# An antibody Fv against a DUF5615 domain-containing protein

A lone histidine, set in a loop between helices, marked the site on this DUF5615 domain-containing protein. Around it lay leucines, alanines, a threonine and several acidic side chains. The binder was an antibody Fv, and each of its mutants was ranked against the template, meaning the best design up to that point. All structures and binding effects described here were computed, not observed.

Target sequence: MTESSRPAWLLDENFPEPAVAHLRASGWDVLAISDTHAALDDADVLSLALDEHRWLATFDRDFGDLIFHQKLPPPPLTLLLRVTSYGPEEPAQWIEQLFDQGQLHLGCFHIFDGRTVRRRPQVRVLG

Starting Fv: VH: EVQLVQSGAEVKKPGASVKVSCKASGYTFTSHLMHWVRQAPGQGLEWIGYIKPSNGHATYRRKFQGRVTMTADTSTSTVYMELSSLRSEDTAVYYCARVNPGSPRPSLDYWGQGTLVTVSS VL: DVQVTQSPSSLSASVGDRVTITCRSSQSPMSKYSKRYASWYLHKPGKAPQLLIYETSKLASGVPDRFSGSGSGTDFTLTISSLQPEDFATYYCQQIDGIFLTFGQGTKVEIK

Modelled complex:
Amino acid sequence: MTESSRPAWLLDENFPEPAVAHLRASGWDVLAISDTHAALDDADVLSLALDEHRWLATFDRDFGDLIFHQKLPPPPLTLLLRVTSYGPEEPAQWIEQLFDQGQLHLGCFHIFDGRTVRRRPQVRVLG
Amino acid sequence: EVQLVQSGAEVKKPGASVKVSCKASGYTFTSHLMHWVRQAPGQGLEWIGYIKPSNGHATYRRKFQGRVTMTADTSTSTVYMELSSLRSEDTAVYYCARVNPGSPRPSLDYWGQGTLVTVSS
Amino acid sequence: DVQVTQSPSSLSASVGDRVTITCRSSQSPMSKYSKRYASWYLHKPGKAPQLLIYETSKLASGVPDRFSGSGSGTDFTLTISSLQPEDFATYYCQQIDGIFLTFGQGTKVEIK
Repeated sequence: MTESSRPAWLLDENFPEPAVAHLRASGWDVLAISDTHAALDDADVLSLALDEHRWLATFDRDFGDLIFHQKLPPPPLTLLLRVTSYGPEEPAQWIEQLFDQGQLHLGCFHIFDGRTVRRRPQVRVLG
Repeated sequence: EVQLVQSGAEVKKPGASVKVSCKASGYTFTSHLMHWVRQAPGQGLEWIGYIKPSNGHATYRRKFQGRVTMTADTSTSTVYMELSSLRSEDTAVYYCARVNPGSPRPSLDYWGQGTLVTVSS
Repeated sequence: DVQVTQSPSSLSASVGDRVTITCRSSQSPMSKYSKRYASWYLHKPGKAPQLLIYETSKLASGVPDRFSGSGSGTDFTLTISSLQPEDFATYYCQQIDGIFLTFGQGTKVEIK
């Protein structure tokens, strides 16, 4: 078995099950909230991503407020998917494409609109 | 009518593995997570992890990561928990327990009868 | 990981007594931004645990209404309004940390 240096992901509850299955079949280490039967608040999702050292992928804009206004400790990387219409495997394909293209930068909050990605450093300042 | 029936007691030596089974009946097996919890002699309950039977995905407490494997066989409505590299501290009664469907806040409504695993040299 | 501590660790009581058990979790930086819940279980030697209370205050099916749960934040309480002979057991609280379950160390309720 080849050992992967790929990041581990946390996928919020809104990821389609075919996208979760796609990423797992491709060898990604994925924790999906949809598999947990738990209704987690967004703060719980952030805490889980940080504690498990997972990159967070989400459709929920509220994570920006939690990270930038509420100053909650961010995960290693956040990817916000701001796309309203897509096929059930497209979120997985976007994650793979963005990663393969080098568009995902550690320590940043990313916004993908279906075509381009914008990024912003997450607010973690040591003393 | 929900029943979780576990395999019988096991005696193992340190370094061995044990695989405990839990056969479910009385509900739709693939609709509910199955959790595993253990209790060492004189100790409290300790959560190990869960498996989602419909897709085989499992999540484990960090303490057990790398030593525990959970699997599910939907054709027999049975989940399995295998614990490897056994130590004397792993001596415990191991329970399977079904997630309570009545709440999105996880709790465990039906439990198996327990399986005693004894690890001794 | 979240630590869950019950108080007391044991108590002696008589049939008819009111019993109160508390359950406190350690705080995290995220504690004030997420609602917490507790579940309570009864456990007798040689038997499987039995769910009493879930989602902090909801009675499980078949559980008598002398059992009640309350609390918020990191602090939760199980109350038995009038202890019965079948209630002498060990009680566990369970809290949720994201997707992980954590049990308290237990409270043994013994006959005085």

Residues are numbered sequentially along each chain, not by an antibody numbering scheme.

## CDR-L3 and the leucine patch

After light-chain Ile99Ser, the predicted affinity for the target was lower. In the template, this CDR-L3 isoleucine rested against target Leu31, Thr36, Leu40 and Leu48, a largely nonpolar patch. The mutant could not be placed reliably, but a small, polar serine would presumably have left that patch poorly covered.

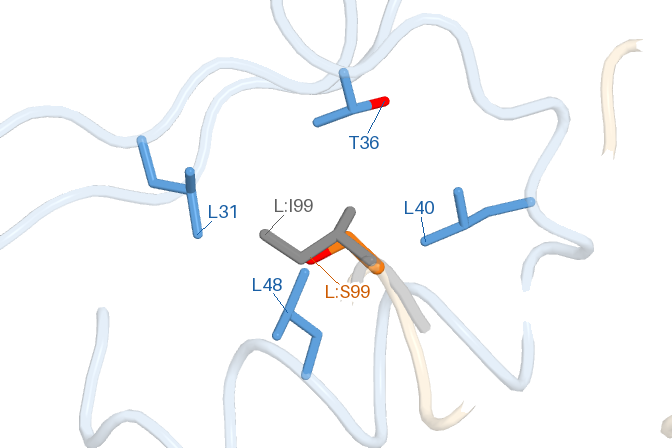
Light-chain Ile99Ser overlaid on the template's pose near target Leu31, Thr36, Leu40 and Leu48, with the old side chain gray, the new one orange and target residues blue. In every panel, a dashed line is a polar contact in that particular model; the discussion ignores those that don't recur across predictions.

With light-chain Ile99Trp in place, the Fv was expected to bind less well. Its position on the target was again uncertain. Tryptophan is hydrophobic but broad and rigid, so the two mutants together suggested a need for the right size and shape as well as nonpolar character. Ile99 stayed.

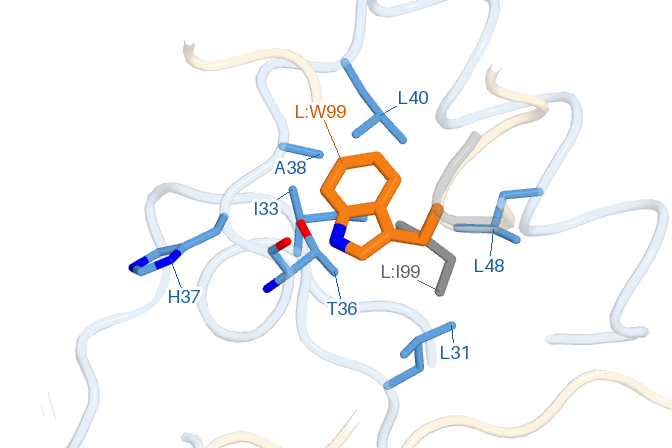
Light-chain Ile99Trp overlaid on the template's pose, with target residues including Leu31, Thr36, Leu40 and Leu48.

## The heavy chain along target Asp35 to Ala39

For the mutant carrying heavy-chain Tyr50Phe, modelled association was strongly favored over the template. The CDR-H2 tyrosine had only grazed target Asp35 and Thr36, whereas phenylalanine settled against Thr36. Nearby, heavy-chain Lys52 gained a hydrogen bond to the backbone of target Ser34. A hydroxyl is costly to bury without a partner, and its removal may have let the ring approach the threonine. This mutant became the template.

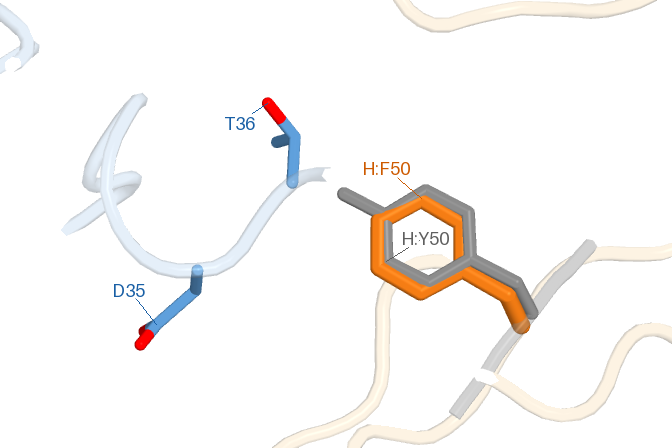
Heavy-chain Tyr50Phe beside target Asp35 and Thr36.

After heavy-chain Arg105Lys, the computed affinity was about the same. Both residues made a hydrogen bond from CDR-H3 to the backbone of target Ala39, so one long, basic side chain apparently served as well as the other. The template kept arginine.

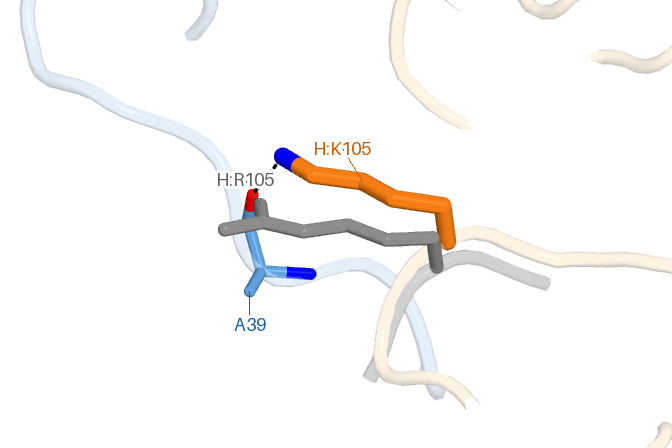
Heavy-chain Arg105Lys beside target Ala39.

With heavy-chain Phe50Asn, the Fv was predicted to bind far worse. Asparagine found no lasting contact to replace that of the ring with target Thr36, and light-chain Met30 also lost touch with target Leu46. Since both tyrosine and asparagine ranked well below phenylalanine, the position seemed to reward a sizeable side chain without a polar tip.

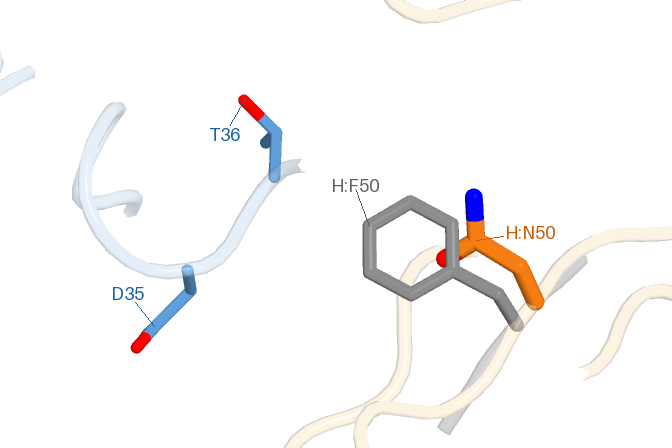
Heavy-chain Phe50Asn near target Asp35 and Thr36.

For heavy-chain Leu33His, predicted association was strongly disfavored relative to the template. The CDR-H1 leucine had lain against target Thr36 and His37, the histidine of the loop. A flat, polar imidazole may have been a poor substitute for its aliphatic surface, although the mutant gave no dependable pose in which to check this.

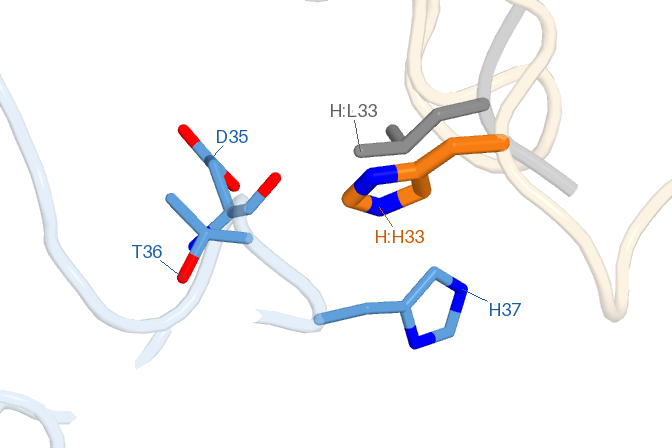
Heavy-chain Leu33His with target Asp35, Thr36 and His37.

After heavy-chain Leu33Ile/Arg105Asn, the modelled affinity fell. Isoleucine preserved the contacts with target Thr36 and His37, but asparagine lost the hydrogen bond to target Ala39. The flanking prolines let go as well: heavy-chain Pro104 lost its backbone hydrogen bond and packing with Ala39, and Pro106 left target Ala38. This loosening of CDR-H3 offered a likely explanation, but neither mutation was tested alone, and neither was kept.

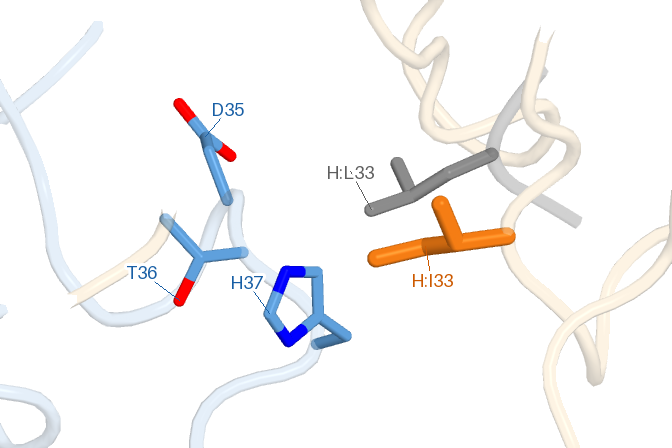
The heavy-chain Leu33Ile mutation with target Asp35, Thr36 and His37.

With heavy-chain Leu33Asp in place, binding was expected to be much weaker. Aspartate merely brushed target Asp35, Thr36 and His37. It gave up leucine's packing and brought a carboxylate near the acidic Asp35, probably adding repulsion to the cost of shedding water. Leu33 remained.

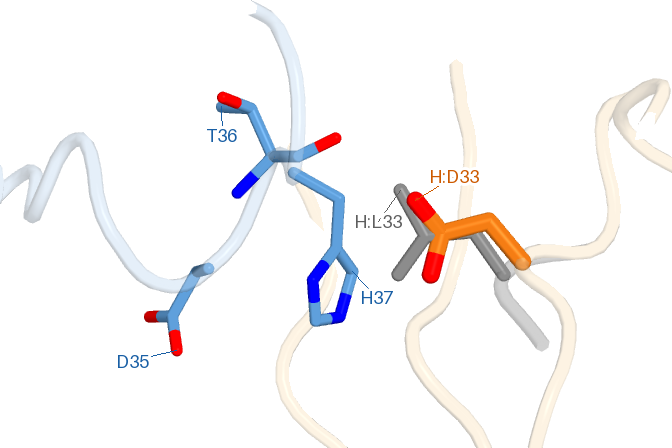
Heavy-chain Leu33Asp with target Asp35, Thr36 and His37.

## Contacts from CDR-L1, CDR-H2 and CDR-H3

For the mutant carrying light-chain Tyr33Ser, computed association was less favorable than for the template. The CDR-L1 tyrosine had reached target Leu72, while serine only skimmed target Asp41. Light-chain Met30 also lost its contact with target Leu46. The large ring probably supplied nonpolar contact beyond the reach of serine, and it was retained.

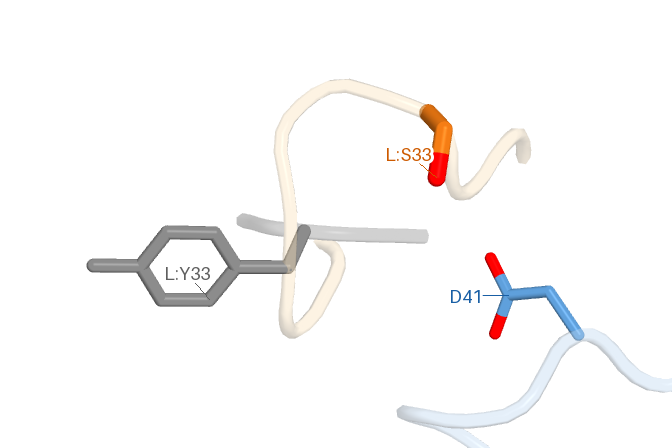
Light-chain Tyr33Ser near target Asp41, with the template overlaid on the mutant's pose.

After heavy-chain His57Gln, the predicted affinity was essentially unchanged. Glutamine still lay against target Arg24 but lacked the hydrogen bond that the CDR-H2 histidine had made to it. Elsewhere, light-chain Ser34 gained contact with target Asp41, and heavy-chain Lys52 lost its bond to the backbone of target Ser34. These changes may have been minor or may have cancelled out. The template kept histidine.

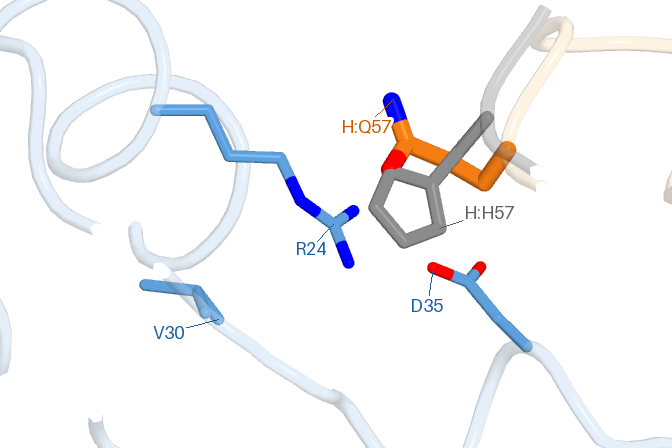
Heavy-chain His57Gln among target Arg24, Val30 and Asp35.

With heavy-chain Ser103Tyr/Pro106Leu, the Fv was predicted to bind worse. The backbone of Ser103 had formed a hydrogen bond with target His37, whereas tyrosine made no persistent contact. Leucine met target Ala38 as proline had. The lost bond or the loss of proline's rigidity could have unsettled CDR-H3, but the two effects could not be separated, and the pair was set aside.

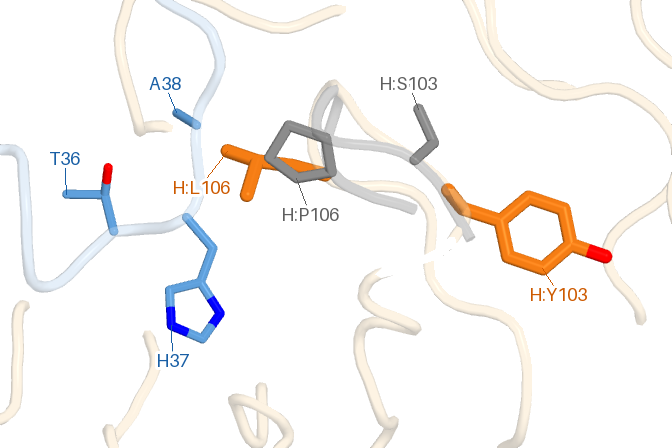
Heavy-chain Ser103Tyr/Pro106Leu beside target Thr36, His37 and Ala38.

## The target's Ser47 helix and His37 loop

For light-chain Gly98Tyr, modelled association was favored over the template. Glycine in CDR-L3 had scarcely reached target Leu40. Tyrosine lay along target Asp44, Ser47 and Leu48 and formed hydrogen bonds to Ser47 and Asp51. Light-chain Met30 shifted to target Asp44, leaving Leu46, Ser47 and Pro73. The helix offered both nonpolar surface and polar partners, which plausibly suited a ring bearing a hydroxyl. The mutation was carried forward.

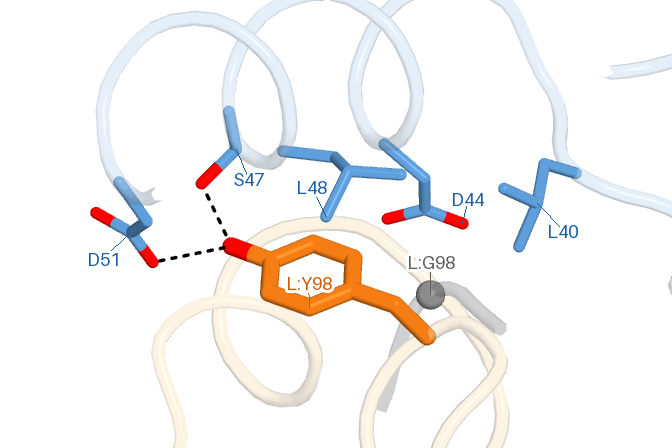
Light-chain Gly98Tyr with target Leu40, Asp44, Ser47, Leu48 and Asp51.

After heavy-chain Val99Leu/Pro101Glu, the computed affinity was higher. Both CDR-H3 positions faced target His37. Leucine maintained the contact that valine had made, and glutamate both pressed against the histidine and hydrogen-bonded to it, where proline had hardly touched it. In exchange, the backbones of heavy-chain Asn100 and Ser103 lost their bonds to His37, and heavy-chain Lys52 lost its bond to target Ser34. A carboxylate is a good partner for imidazole, but the gain could be credited only to the pair, which entered the template together.

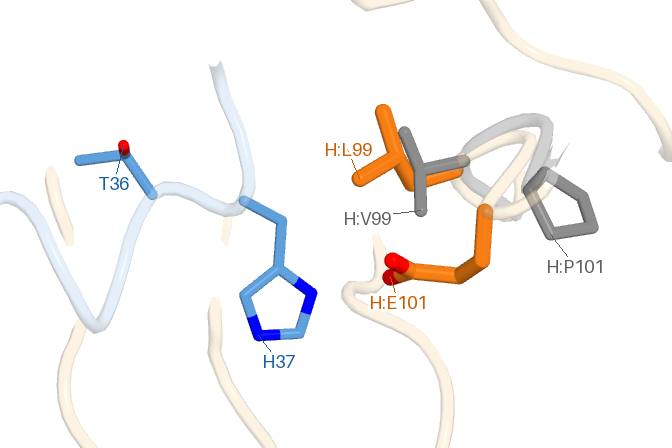
Heavy-chain Val99Leu/Pro101Glu beside target Thr36 and His37.

With light-chain Pro29Tyr in place, the Fv was expected to bind more weakly. The backbone of this CDR-L1 proline had made a hydrogen bond to target Ser47. Tyrosine held no stable contact, and the Fv sat differently on the target. Proline may have maintained a useful loop shape, although the altered pose made any local explanation tentative. The template stood.

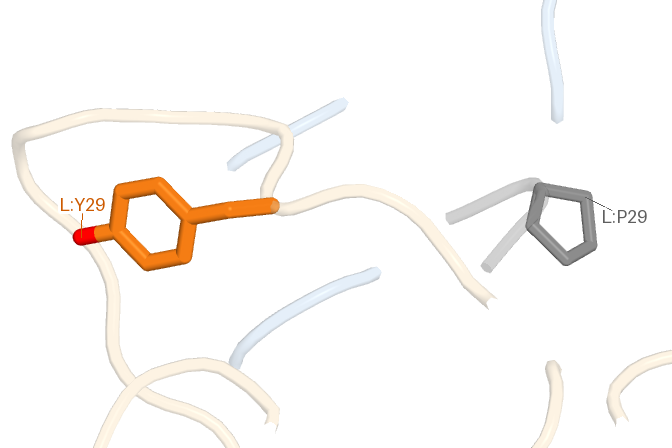
Light-chain Pro29Tyr, with the template overlaid on the mutant's pose and no target residue near enough to be drawn.

## The interface as a whole

The best design combined heavy-chain Tyr50Phe/Val99Leu/Pro101Glu with light-chain Gly98Tyr. It ranked far above the starting Fv in predicted binding, and its interface was modelled with confidence.

Final Fv: VH: EVQLVQSGAEVKKPGASVKVSCKASGYTFTSHLMHWVRQAPGQGLEWIGFIKPSNGHATYRRKFQGRVTMTADTSTSTVYMELSSLRSEDTAVYYCARLNEGSPRPSLDYWGQGTLVTVSS VL: DVQVTQSPSSLSASVGDRVTITCRSSQSPMSKYSKRYASWYLHKPGKAPQLLIYETSKLASGVPDRFSGSGSGTDFTLTISSLQPEDFATYYCQQIDYIFLTFGQGTKVEIK

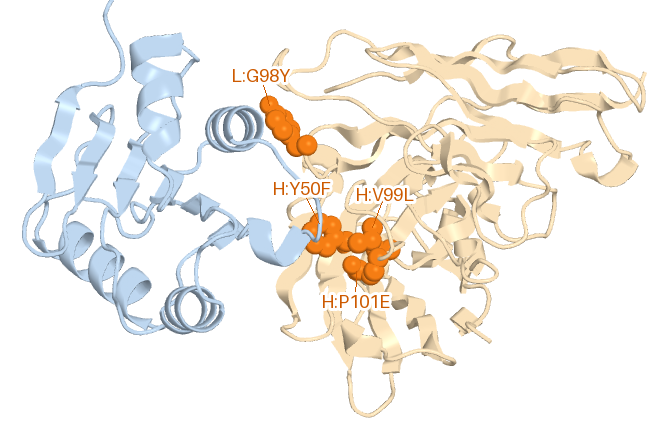
The final complex, with the target pale blue, the Fv pale orange and the side chains that differ from the start as orange spheres.

The predictions favored nonpolar side chains around target Thr36: phenylalanine at heavy-chain 50, leucine at heavy-chain 33 and isoleucine at light-chain 99. At target His37, they favored heavy-chain Leu99 and Glu101 together, combining packing with a hydrogen bond. Along the helix bearing target Asp44, Ser47 and Leu48, they preferred tyrosine to glycine at light-chain 98. There was latitude at heavy-chain 105, where arginine or lysine reached the backbone of target Ala39, and at heavy-chain 57, where histidine or glutamine met target Arg24.

The predictions weighed most heavily against polar or charged side chains at heavy-chain 33 and 50. They also argued against a much smaller or larger residue at light-chain 99, against shortening light-chain Tyr33, and against changes in CDR-H3 or CDR-L1 that gave up backbone hydrogen bonds without adding a contact in return.